# Reading a charged helical face: an antibody against a DUF2384 domain protein

The target is a DUF2384 domain-containing protein from *Sphingomonas*, and the binder is an antibody Fv made of a heavy chain (VH) and a light chain (VL). No laboratory binding data enter this account: structures and outcomes alike are computed.

Target: MAPATGKPMAGKRFSRFKPAMPREEAARQGVIAGAAWSVFQDRDAVMAFLNTHRDDLGGRPLDIAIASDDGLRTVRDVLATLPV

Starting VH and VL: VH: EVQLQESGPSLVKPSQTLSLTCSVTGDSITSESWSWIRKFPGNKLEYMGYISRNGGATYHPSLKSRISITRDTSKNQYYLQLNSVTTEDTATYYCARGNGDYWGQGTSVTVSS VL: DIVLTQSPATLSVTPGDSVSLSCRASQSVIYVLHWYQQKSHESPRLLIKYDDIRVSGIPSRFSGSGSGTDFTLSINSVETEDFGMYFCQQDWSPPVTFGGGTKLEIK

Predicted structure:
Amino acid sequence: MAPATGKPMAGKRFSRFKPAMPREEAARQGVIAGAAWSVFQDRDAVMAFLNTHRDDLGGRPLDIAIASDDGLRTVRDVLATLPV
Amino acid sequence: EVQLQESGPSLVKPSQTLSLTCSVTGDSITSESWSWIRKFPGNKLEYMGYISRNGGATYHPSLKSRISITRDTSKNQYYLQLNSVTTEDTATYYCARGNGDYWGQGTSVTVSS
Amino acid sequence: DIVLTQSPATLSVTPGDSVSLSCRASQSVIYVLHWYQQKSHESPRLLIKYDDIRVSGIPSRFSGSGSGTDFTLSINSVETEDFGMYFCQQDWSPPVTFGGGTKLEIK
Repeated sequence: MAPATGKPMAGKRFSRFKPAMPREEAARQGVIAGAAWSVFQDRDAVMAFLNTHRDDLGGRPLDIAIASDDGLRTVRDVLATLPV
Repeated sequence: EVQLQESGPSLVKPSQTLSLTCSVTGDSITSESWSWIRKFPGNKLEYMGYISRNGGATYHPSLKSRISITRDTSKNQYYLQLNSVTTEDTATYYCARGNGDYWGQGTSVTVSS
Repeated sequence: DIVLTQSPATLSVTPGDSVSLSCRASQSVIYVLHWYQQKSHESPRLLIKYDDIRVSGIPSRFSGSGSGTDFTLSINSVETEDFGMYFCQQDWSPPVTFGGGTKLEIK
């Protein structure tokens, strides 16, 4: 599901037994999900892209994008090169 | 601690090429992306482009025909080349890491005959 | 290009005042709106990234809010070191663009 408007950590989900995702990682997840949505306009295509290992990234696009600001930029650059 | 320092000429004649160097210490230039940003008289900022971890560069469309951003990984430096400058390229030029968490001090460049 | 319009262009305040600086985008910006401060003779400093995440080391009096096309930088109880220029930046849609800035100055 692509976010309509976005804040990191959308919704207020708190659990005493599970640490919340770091705010920066949540923000990057929102960014890459939105960017993928803007390219594919299709939920299944977005999920396939984000979760399929790519040799040029050295991992799943989602994992690379949330791990660092540079990872996010790299995955966004890959998205910009894809045929639609 | 990451540090960036710009170097290059402070005066360039119209139609010449502006060449700047950003020297980076405290981080490897292959582990992040690195950008050039300039500030015009009147406090207007322009994001000129960046070089990514893998060495590919992305440029502002208005500059694409005359800009080049490259690097030398053995020197831990990256470079700006801006061809065919005019007086409208007079600005303070900054190098910056990634999302702008580290900036150089800036170098003032005047384009004048 | 996404045009970012910052208002007001100049904001004159007394230390201790609380202020809000506006950044309005010509198109939706999703998650990637950043705020910078630049004091005279200094390089820009990143204050807020991803709309509302304060960068480590930035005082808690700075906060970001908003989404879509309407974004705000708030400074609670302005201090004398806060005077200078403030810029918003979007990295949602190429090319990366900056707003025209708001000058925060002493009244």

Residues are numbered sequentially along each chain, so the numbers may differ from standard antibody schemes.

## How the starting antibody sits

In the modelled complex, the antibody covers a helical face of the target where acids (Glu24, Asp69, Asp70, Asp77) and arginines (Arg23, Arg28, Arg73, Arg76) surround a patch of small residues (Ala27, Gly30, Val31, Gly34, Ala35).

VH works the charged side. Its Ser33 and Tyr47 hydrogen-bond to Arg73, Tyr50 lies against Arg73 and hydrogen-bonds to Asp77, Arg53 forms a salt bridge with Asp70, and Asn99 meets Asp69. VH Glu32 sits near Asp70, a like charge.

VL covers the small patch and its rim. Its Tyr31 and Val32 touch Val31, Trp92 covers Gly34 and Ala35, and Tyr50 spans several residues from Ala27 to Leu72. VL Lys49 pairs with Glu24 and Asp69, Asp52 with Arg23, and Asp91 with Arg73 and Arg76.

## CDR-L2, CDR-H1 and CDR-H2

What is the best estimate for VL Tyr50 to Val: does it strengthen, weaken or preserve binding? It weakens it, by this prediction, and the starting design remains the incumbent. Tyr50 touches Ala27, Arg28, Val31, Asp69 and Leu72, and hydrogen-bonds to Asp69. Valine has neither the ring nor the hydroxyl, which probably explains the loss. The model gives no reliable placement for the mutant.

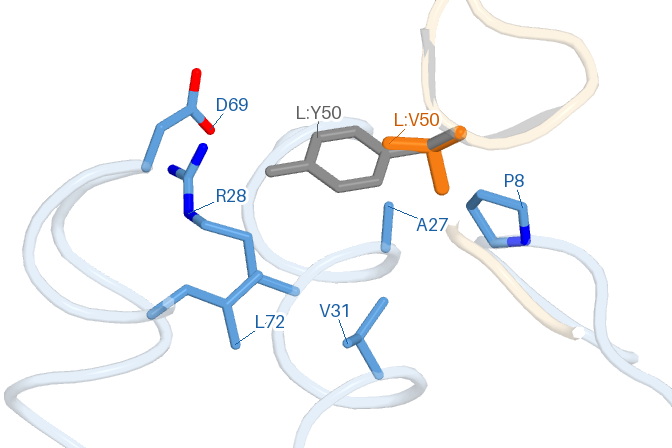
VL Tyr50 to Val, with the mutant laid onto the earlier design's pose, near target Pro8, Ala27, Arg28, Val31, Asp69 and Leu72; the old side chain is gray, the new one orange and the target blue. Throughout, dashed lines are the polar contacts of just the one model drawn; the discussion ignores those that don't recur across predictions.

Do VH Ser33 to Asp and VL Trp92 to Thr, made together, do anything to binding? Yes, they are predicted to weaken it, and the incumbent stands. Ser33 had hydrogen bonds to Asp70 and Arg73, while Trp92 covered Gly34 and Ala35. An aspartate near Asp70 plausibly brings repulsion, and threonine offers less surface than tryptophan. The pose is uncertain, and the two effects can't be separated.

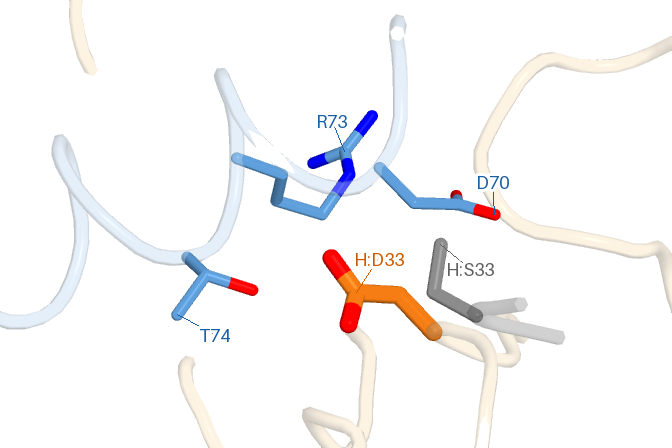
VH Ser33 to Asp, near target Asp70, Arg73 and Thr74.

What outcome is expected from VH Tyr50 to Asp plus VL Asp52 to Glu, relative to the incumbent? Likely impaired, so neither mutation is kept. VH Tyr50 rested on Arg73 and hydrogen-bonded to Asp77; VL Asp52 held Arg23 through a salt bridge and a backbone hydrogen bond. One plausible cost is the new VH acid facing Asp77. Glutamate keeps the charge at VL 52 but is longer, and without a dependable pose its share is unknown.

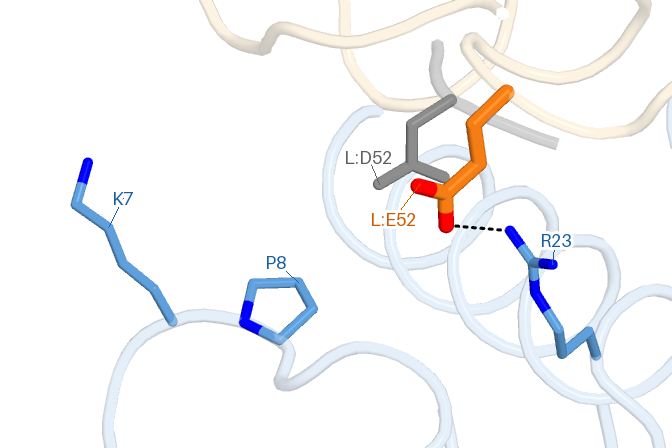
VL Asp52 to Glu, near target Lys7, Pro8 and Arg23.

## The CDR-L3 rim

Where does the VL Pro94 to Arg mutant stand against the incumbent? Ahead of it, by prediction, and Arg94 is carried forward. Proline had no steady contact with the target here. Arginine forms a modelled salt bridge with Asp77, a likely source of the gain, even though it also sits near the like-charged Arg76.

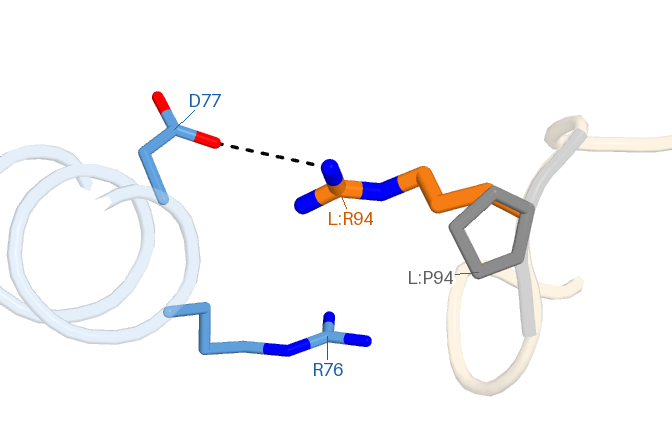
VL Pro94 to Arg, near target Arg76 and Asp77.

True or false: combining VL Asp52 to Asn with VL Trp92 to Tyr would cost the binder some of its binding? False; it is predicted to gain binding, and both mutations join the incumbent. Asn52 replaces a salt bridge to Arg23 with hydrogen bonds from its side chain and backbone. Tyr92 keeps the backbone hydrogen bond to Arg76 but gives up Trp92's contact with Val31, Gly34 and Ala35. The contacts don't clearly explain the gain, nor show which mutation matters.

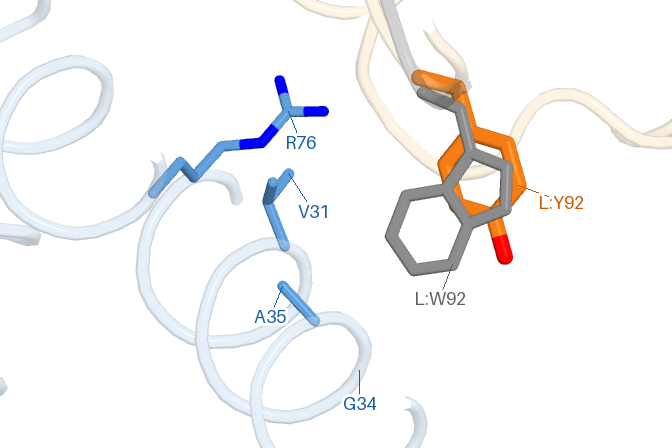
VL Trp92 to Tyr, near target Val31, Gly34, Ala35 and Arg76.

## CDR-L1 beside the heavy-chain contacts

Would a mutant with VH Glu32 to Arg, VH Asp101 to Glu, VL Ile30 to Gly and VL Asn52 to Ser strengthen, weaken or preserve binding? It weakens it by a wide margin, according to the model, and all four are dropped. Arg32 might be expected to suit Asp70 better than glutamate did, yet it only grazes it, while VH Arg53 loses its salt bridge to that same residue. Glu101 lands near Asp69, a like charge, and Ser52 keeps only the side-chain hydrogen bond to Arg23. Gly30 makes no steady contact, and VL Tyr31 loses its hold on Gly30 and Val31 of the target. The blame can't be divided among the four.

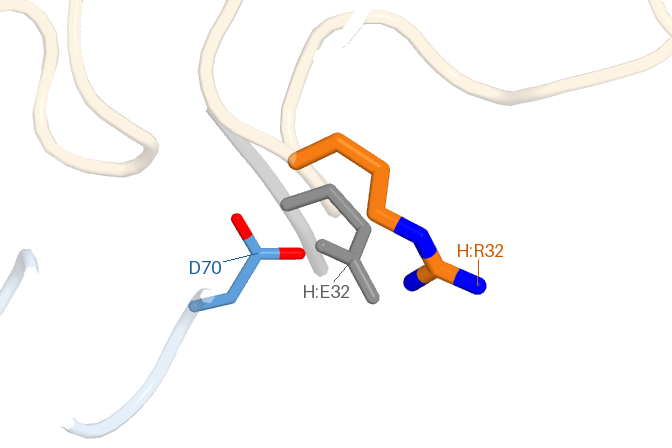
VH Glu32 to Arg, near target Asp70.

Does pairing VL Ile30 to Tyr with VL Tyr92 to Trp do anything to binding? Yes, it is predicted to weaken it greatly, and the incumbent is unchanged. Trp92 recovers contact with Gly34 and keeps its backbone hydrogen bond to Arg76. Tyr30 finds no steady partner, however, and neighboring VL Tyr31 loses contact with Val31. A bulky side chain at VL 30 may disturb its neighbor, though this pair alone can't prove it.

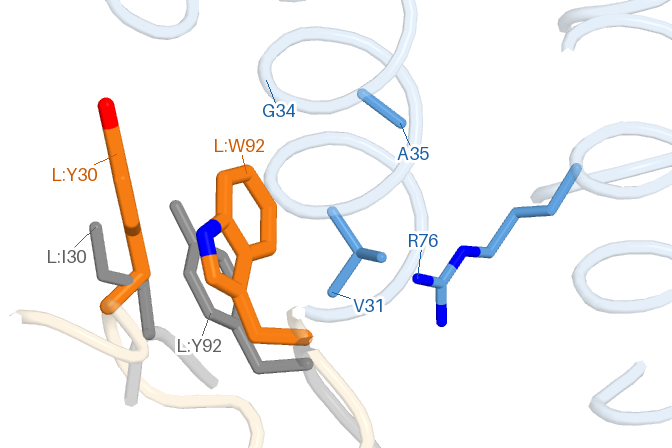
VL Tyr92 to Trp and VL Ile30 to Tyr, near target Val31, Gly34, Ala35 and Arg76.

What is expected of VL Ile30 to Tyr by itself? Likely a severe impairment relative to the incumbent, so Ile30 stays. Isoleucine only brushed Val31. Tyrosine instead reaches the target's Lys7 and Pro8, while VL Tyr31 loses Gly30 and VH Asn99 loses its hydrogen bond to Arg73. The new contact seems not to repay that disruption, an inference that also fits the previous mutant.

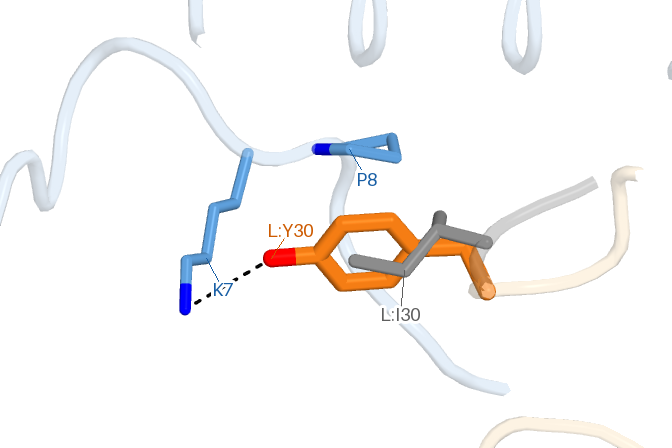
VL Ile30 to Tyr, with the old binder laid onto the new pose, near target Lys7 and Pro8.

Where does the VH Tyr50 to Phe mutant stand against the incumbent? Far behind it, by prediction, and Tyr50 is retained. Phenylalanine still lies against Arg73 and Asp77, but the hydrogen bond to Asp77 is gone. Since the two side chains differ only by a hydroxyl, its loss is the likeliest reason, although VH Asn99 also shifts its contacts.

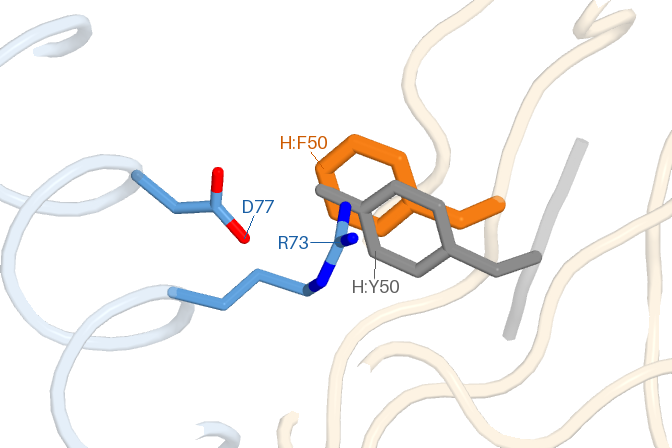
VH Tyr50 to Phe, near target Arg73 and Asp77.

True or false: VH Glu32 to Asp with VL Ile30 to Tyr would cost the binder some of its binding? True; a large loss is predicted, and neither mutation is adopted. Asp32 is shorter than glutamate but still places a negative charge near Asp70. Tyr30 merely skims Ala27 and Gly30, and VL Tyr31 again loses its contacts with Gly30 and Val31. Tyr30 alone already gave a large predicted loss, so the effect of Asp32 remains unresolved.

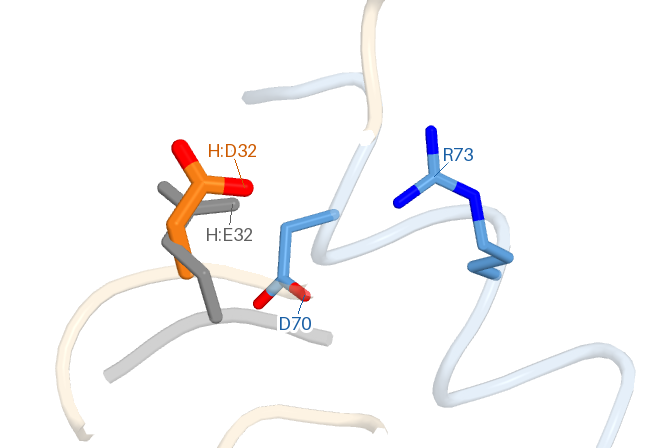
VH Glu32 to Asp, near target Asp70 and Arg73.

## CDR-H3 and the Arg73 cluster

Is VH Gly98 to Arg estimated to strengthen, weaken or preserve binding? It weakens it, by this estimate, and glycine remains. The new arginine does gain a modelled salt bridge with Asp77. It also presses against Arg73, a like charge, and the hydrogen bonds from VH Ser33 and Tyr47 to Arg73 disappear. Crowding a second positive charge into this cluster probably costs more than the salt bridge returns.

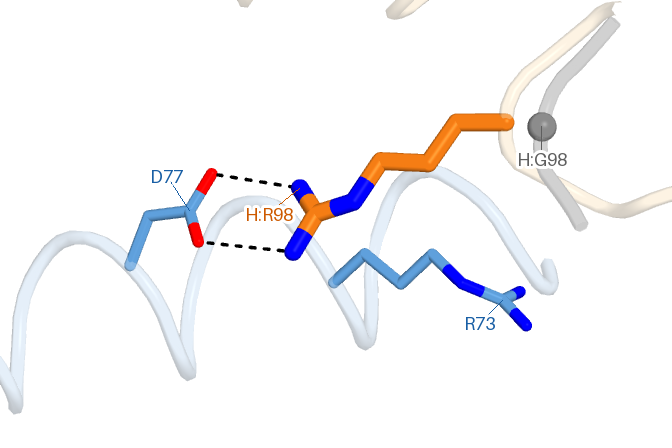
VH Gly98 to Arg, near target Arg73 and Asp77.

Does VH Tyr50 to Arg, made with VL Ile30 to Ala, affect binding at all? Yes, it is predicted to weaken it strongly, and the incumbent holds. Arg50 trades tyrosine's hydrogen bond to Asp77 for a salt bridge and still touches Arg73, but VH Tyr47 and Asn99 lose their hydrogen bonds to Arg73. Placing positive charge beside Arg73 may again be unfavorable. Ala30 loses the slight contact with Val31, and its contribution can't be isolated.

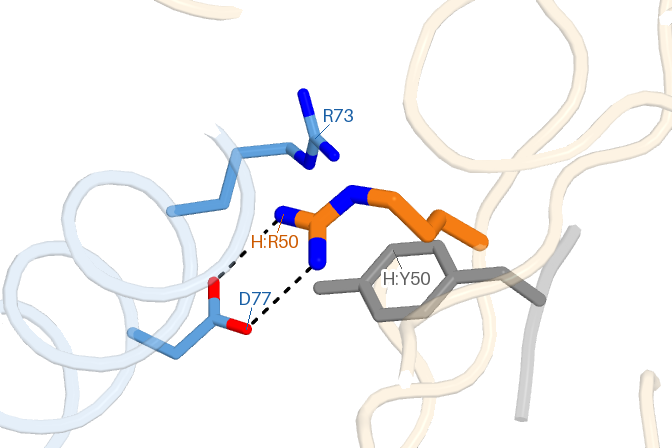
VH Tyr50 to Arg, near target Arg73 and Asp77.

## The light-chain loops revisited

What result is expected from VL Arg94 to Asp, relative to the incumbent? Likely a large impairment, so Arg94 is kept. This reverses the charge that paired with Asp77. Aspartate might have suited nearby Arg76, but the likelier story is a lost salt bridge and repulsion from Asp77. The model offers no trustworthy pose with which to check.

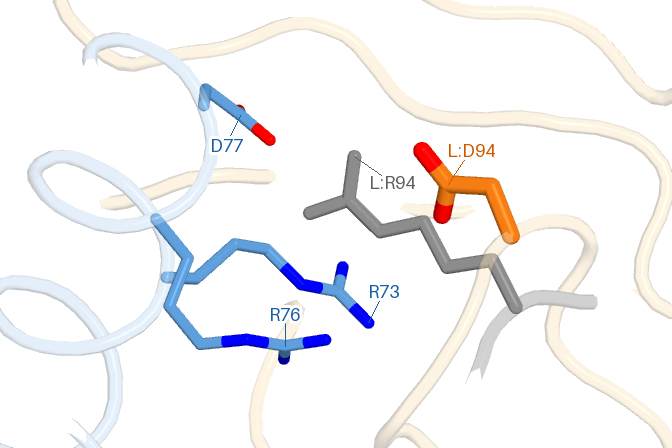
VL Arg94 to Asp, near target Arg73, Arg76 and Asp77.

Where does the VL Tyr31 to Ile mutant stand in binding the target? Behind the incumbent, by prediction, so Tyr31 remains. The tyrosine touched Gly30 and Val31; isoleucine moves to Arg23 and Ala27 as the whole pose shifts, and VL Val32 loses Val31. Losing the broad aromatic ring is a reasonable explanation.

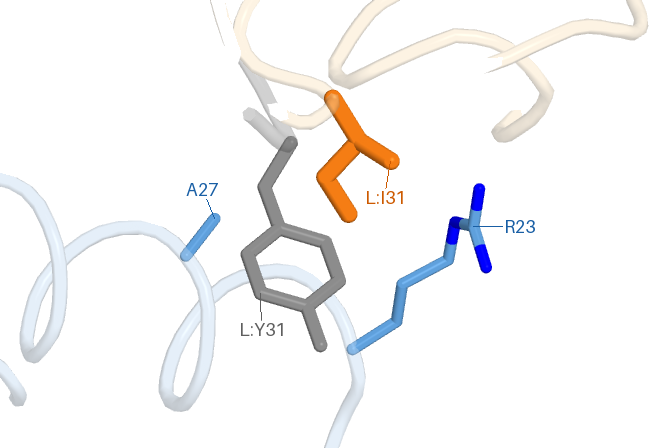
VL Tyr31 to Ile, with the old binder laid onto the new pose, near target Arg23 and Ala27.

True or false: VL Tyr50 to Asp would cost the binder some of its binding? True; the predicted loss is large, and Tyr50 stays. The ring's contacts with Ala27, Arg28, Asp69 and Leu72 vanish, along with the hydrogen bond to Asp69. In their place, a negative charge faces Asp69, which probably repels it.

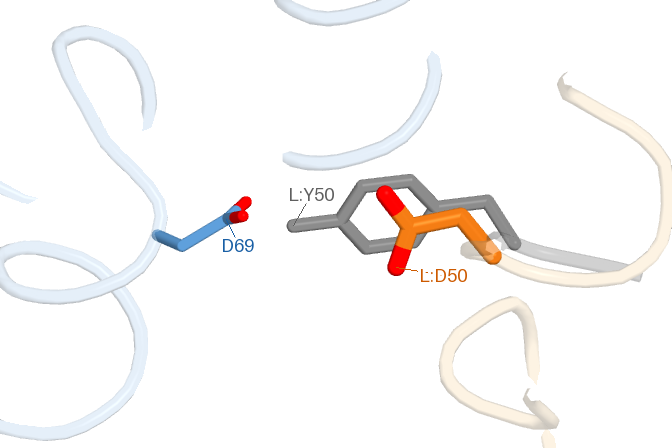
VL Tyr50 to Asp, with the old binder laid onto the new pose, near target Asp69.

What is the best estimate for four VL mutations together: Ile30 to Tyr, Tyr31 to Phe, Leu33 to Ile and Tyr92 to Trp? They strengthen binding, by this prediction, and all four enter the incumbent. Phe31 keeps the contacts with Gly30 and Val31 and adds Ala27. Trp92 regains Val31 and Gly34, while Tyr30 and Ile33 have no steady contact. Tyr30 and Trp92 without the other two were predicted to be much worse, so Phe31, Ile33 or both appear to change the result. Phenylalanine's less polar ring may suit this small, mostly nonpolar patch.

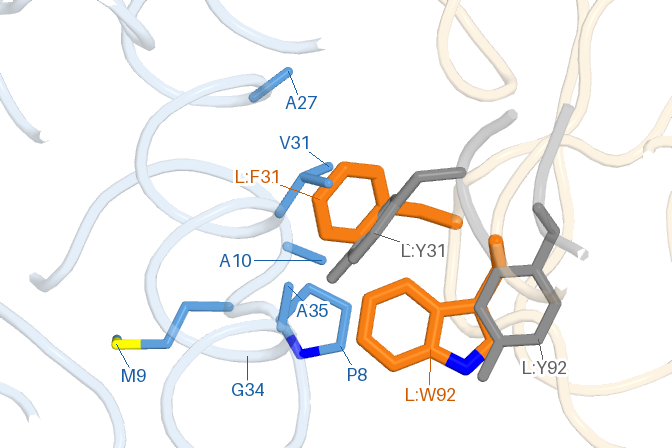
VL Tyr31 to Phe and VL Tyr92 to Trp, near target Pro8, Met9, Ala10, Ala27, Val31, Gly34 and Ala35.

## Both chains at once

Do VH Gly98 to Lys, VL Tyr30 to Val, VL Val32 to Thr and VL Asp91 to Asn, taken together, do anything to binding? Yes, they are predicted to weaken it greatly, and none is kept. Gly98 and Asp91 supplied backbone hydrogen bonds to Arg73 and Arg76, and Val32 lightly touched Val31. Lysine would add positive charge near Arg73, a possible problem, but the pose is unreliable and the four effects are entangled.

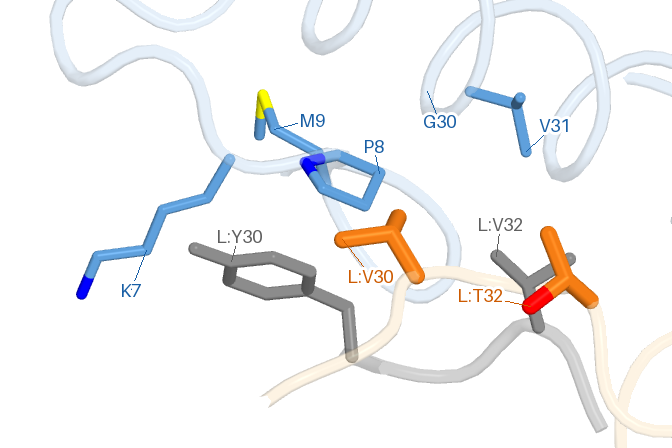
VL Tyr30 to Val and VL Val32 to Thr, with the mutant laid onto the earlier design's pose, near target Lys7, Pro8, Met9, Gly30 and Val31.

What is expected when VH takes Ser33 to Asp, Tyr50 to Glu, Thr58 to Asn and Gly98 to Met together? Likely a severe impairment relative to the incumbent, which stays as it was. Ser33 and Tyr50 held Asp70, Arg73 and Asp77, Gly98 gave a backbone hydrogen bond to Arg73, and Thr58 just reached Asp77. Two new acids near Asp70 and Asp77 could plausibly repel them. No dependable pose emerges, so individual blame stays open.

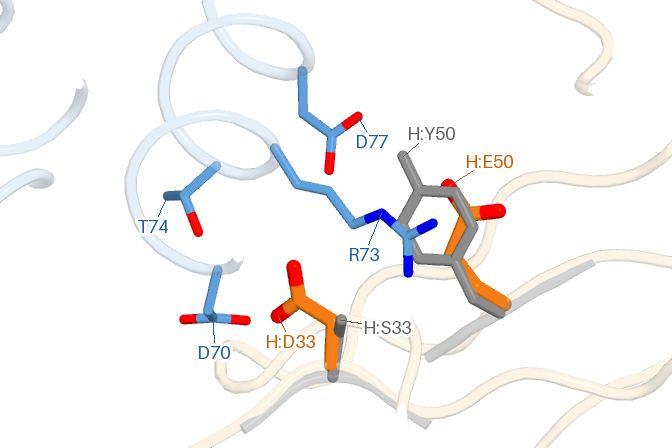
VH Ser33 to Asp and VH Tyr50 to Glu, with the mutant laid onto the earlier design's pose, near target Asp70, Arg73, Thr74 and Asp77.

## The design that emerges

The overall best is the mutant carrying VL Tyr30, Phe31, Ile33, Asn52 and Arg94. VL Trp92 is back to its starting identity, and VH never changed. Binding is predicted to be far better than at the start, with moderate confidence in the modelled interface.

Final VH and VL: VH: EVQLQESGPSLVKPSQTLSLTCSVTGDSITSESWSWIRKFPGNKLEYMGYISRNGGATYHPSLKSRISITRDTSKNQYYLQLNSVTTEDTATYYCARGNGDYWGQGTSVTVSS VL: DIVLTQSPATLSVTPGDSVSLSCRASQSVYFVIHWYQQKSHESPRLLIKYDNIRVSGIPSRFSGSGSGTDFTLSINSVETEDFGMYFCQQDWSRPVTFGGGTKLEIK

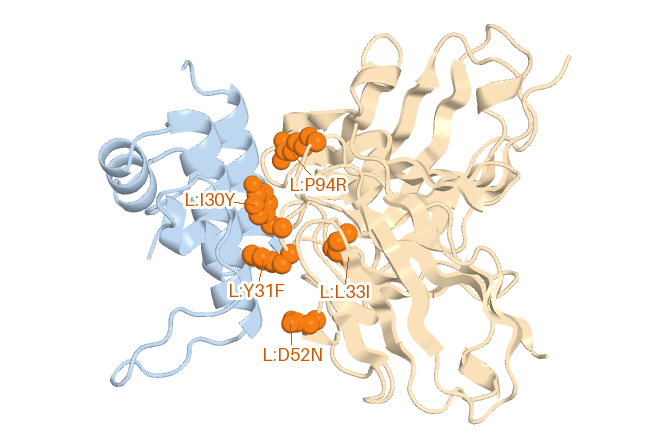
The whole final complex, with the target pale blue, the binder pale orange and the side chains that differ from the start shown as orange spheres.

## What this target wants from a binder

The predictions favor an aromatic, hydrogen-bonding side chain at two central positions. VL Tyr50 serves Asp69 and the neighboring helix surface; valine and aspartate both do worse there. VH Tyr50 spans Arg73 and Asp77, and even phenylalanine falls far short. Aspartate, glutamate and arginine also fail at that position, though always alongside other mutations.

Over the small patch, they favor an aromatic ring at VL 31: isoleucine is worse, and phenylalanine succeeds within a combination. VL 92 can be tryptophan or tyrosine in improved designs, so its best choice depends on context. So does VL 30, where tyrosine is harmful alone but accepted beside Phe31 and Ile33.

At the charged rim, VL 94 favors arginine opposite Asp77 and disfavors aspartate. Asparagine at VL 52 hydrogen-bonds well to Arg23, but its benefit was never isolated. VH Ser33 and Gly98 are best left small: arginine at 98 is worse by itself, while the other replacements at these two positions were tested only in groups. VH Arg53 and VL Lys49 pair sensibly with the target's acids, but were never varied.

What to avoid, then, is new negative charge facing Asp69, Asp70 or Asp77, and extra positive charge crowded against Arg73. A new salt bridge is no guarantee: arginine reaches Asp77 from both VL 94 and VH 98, yet only the first is predicted to help.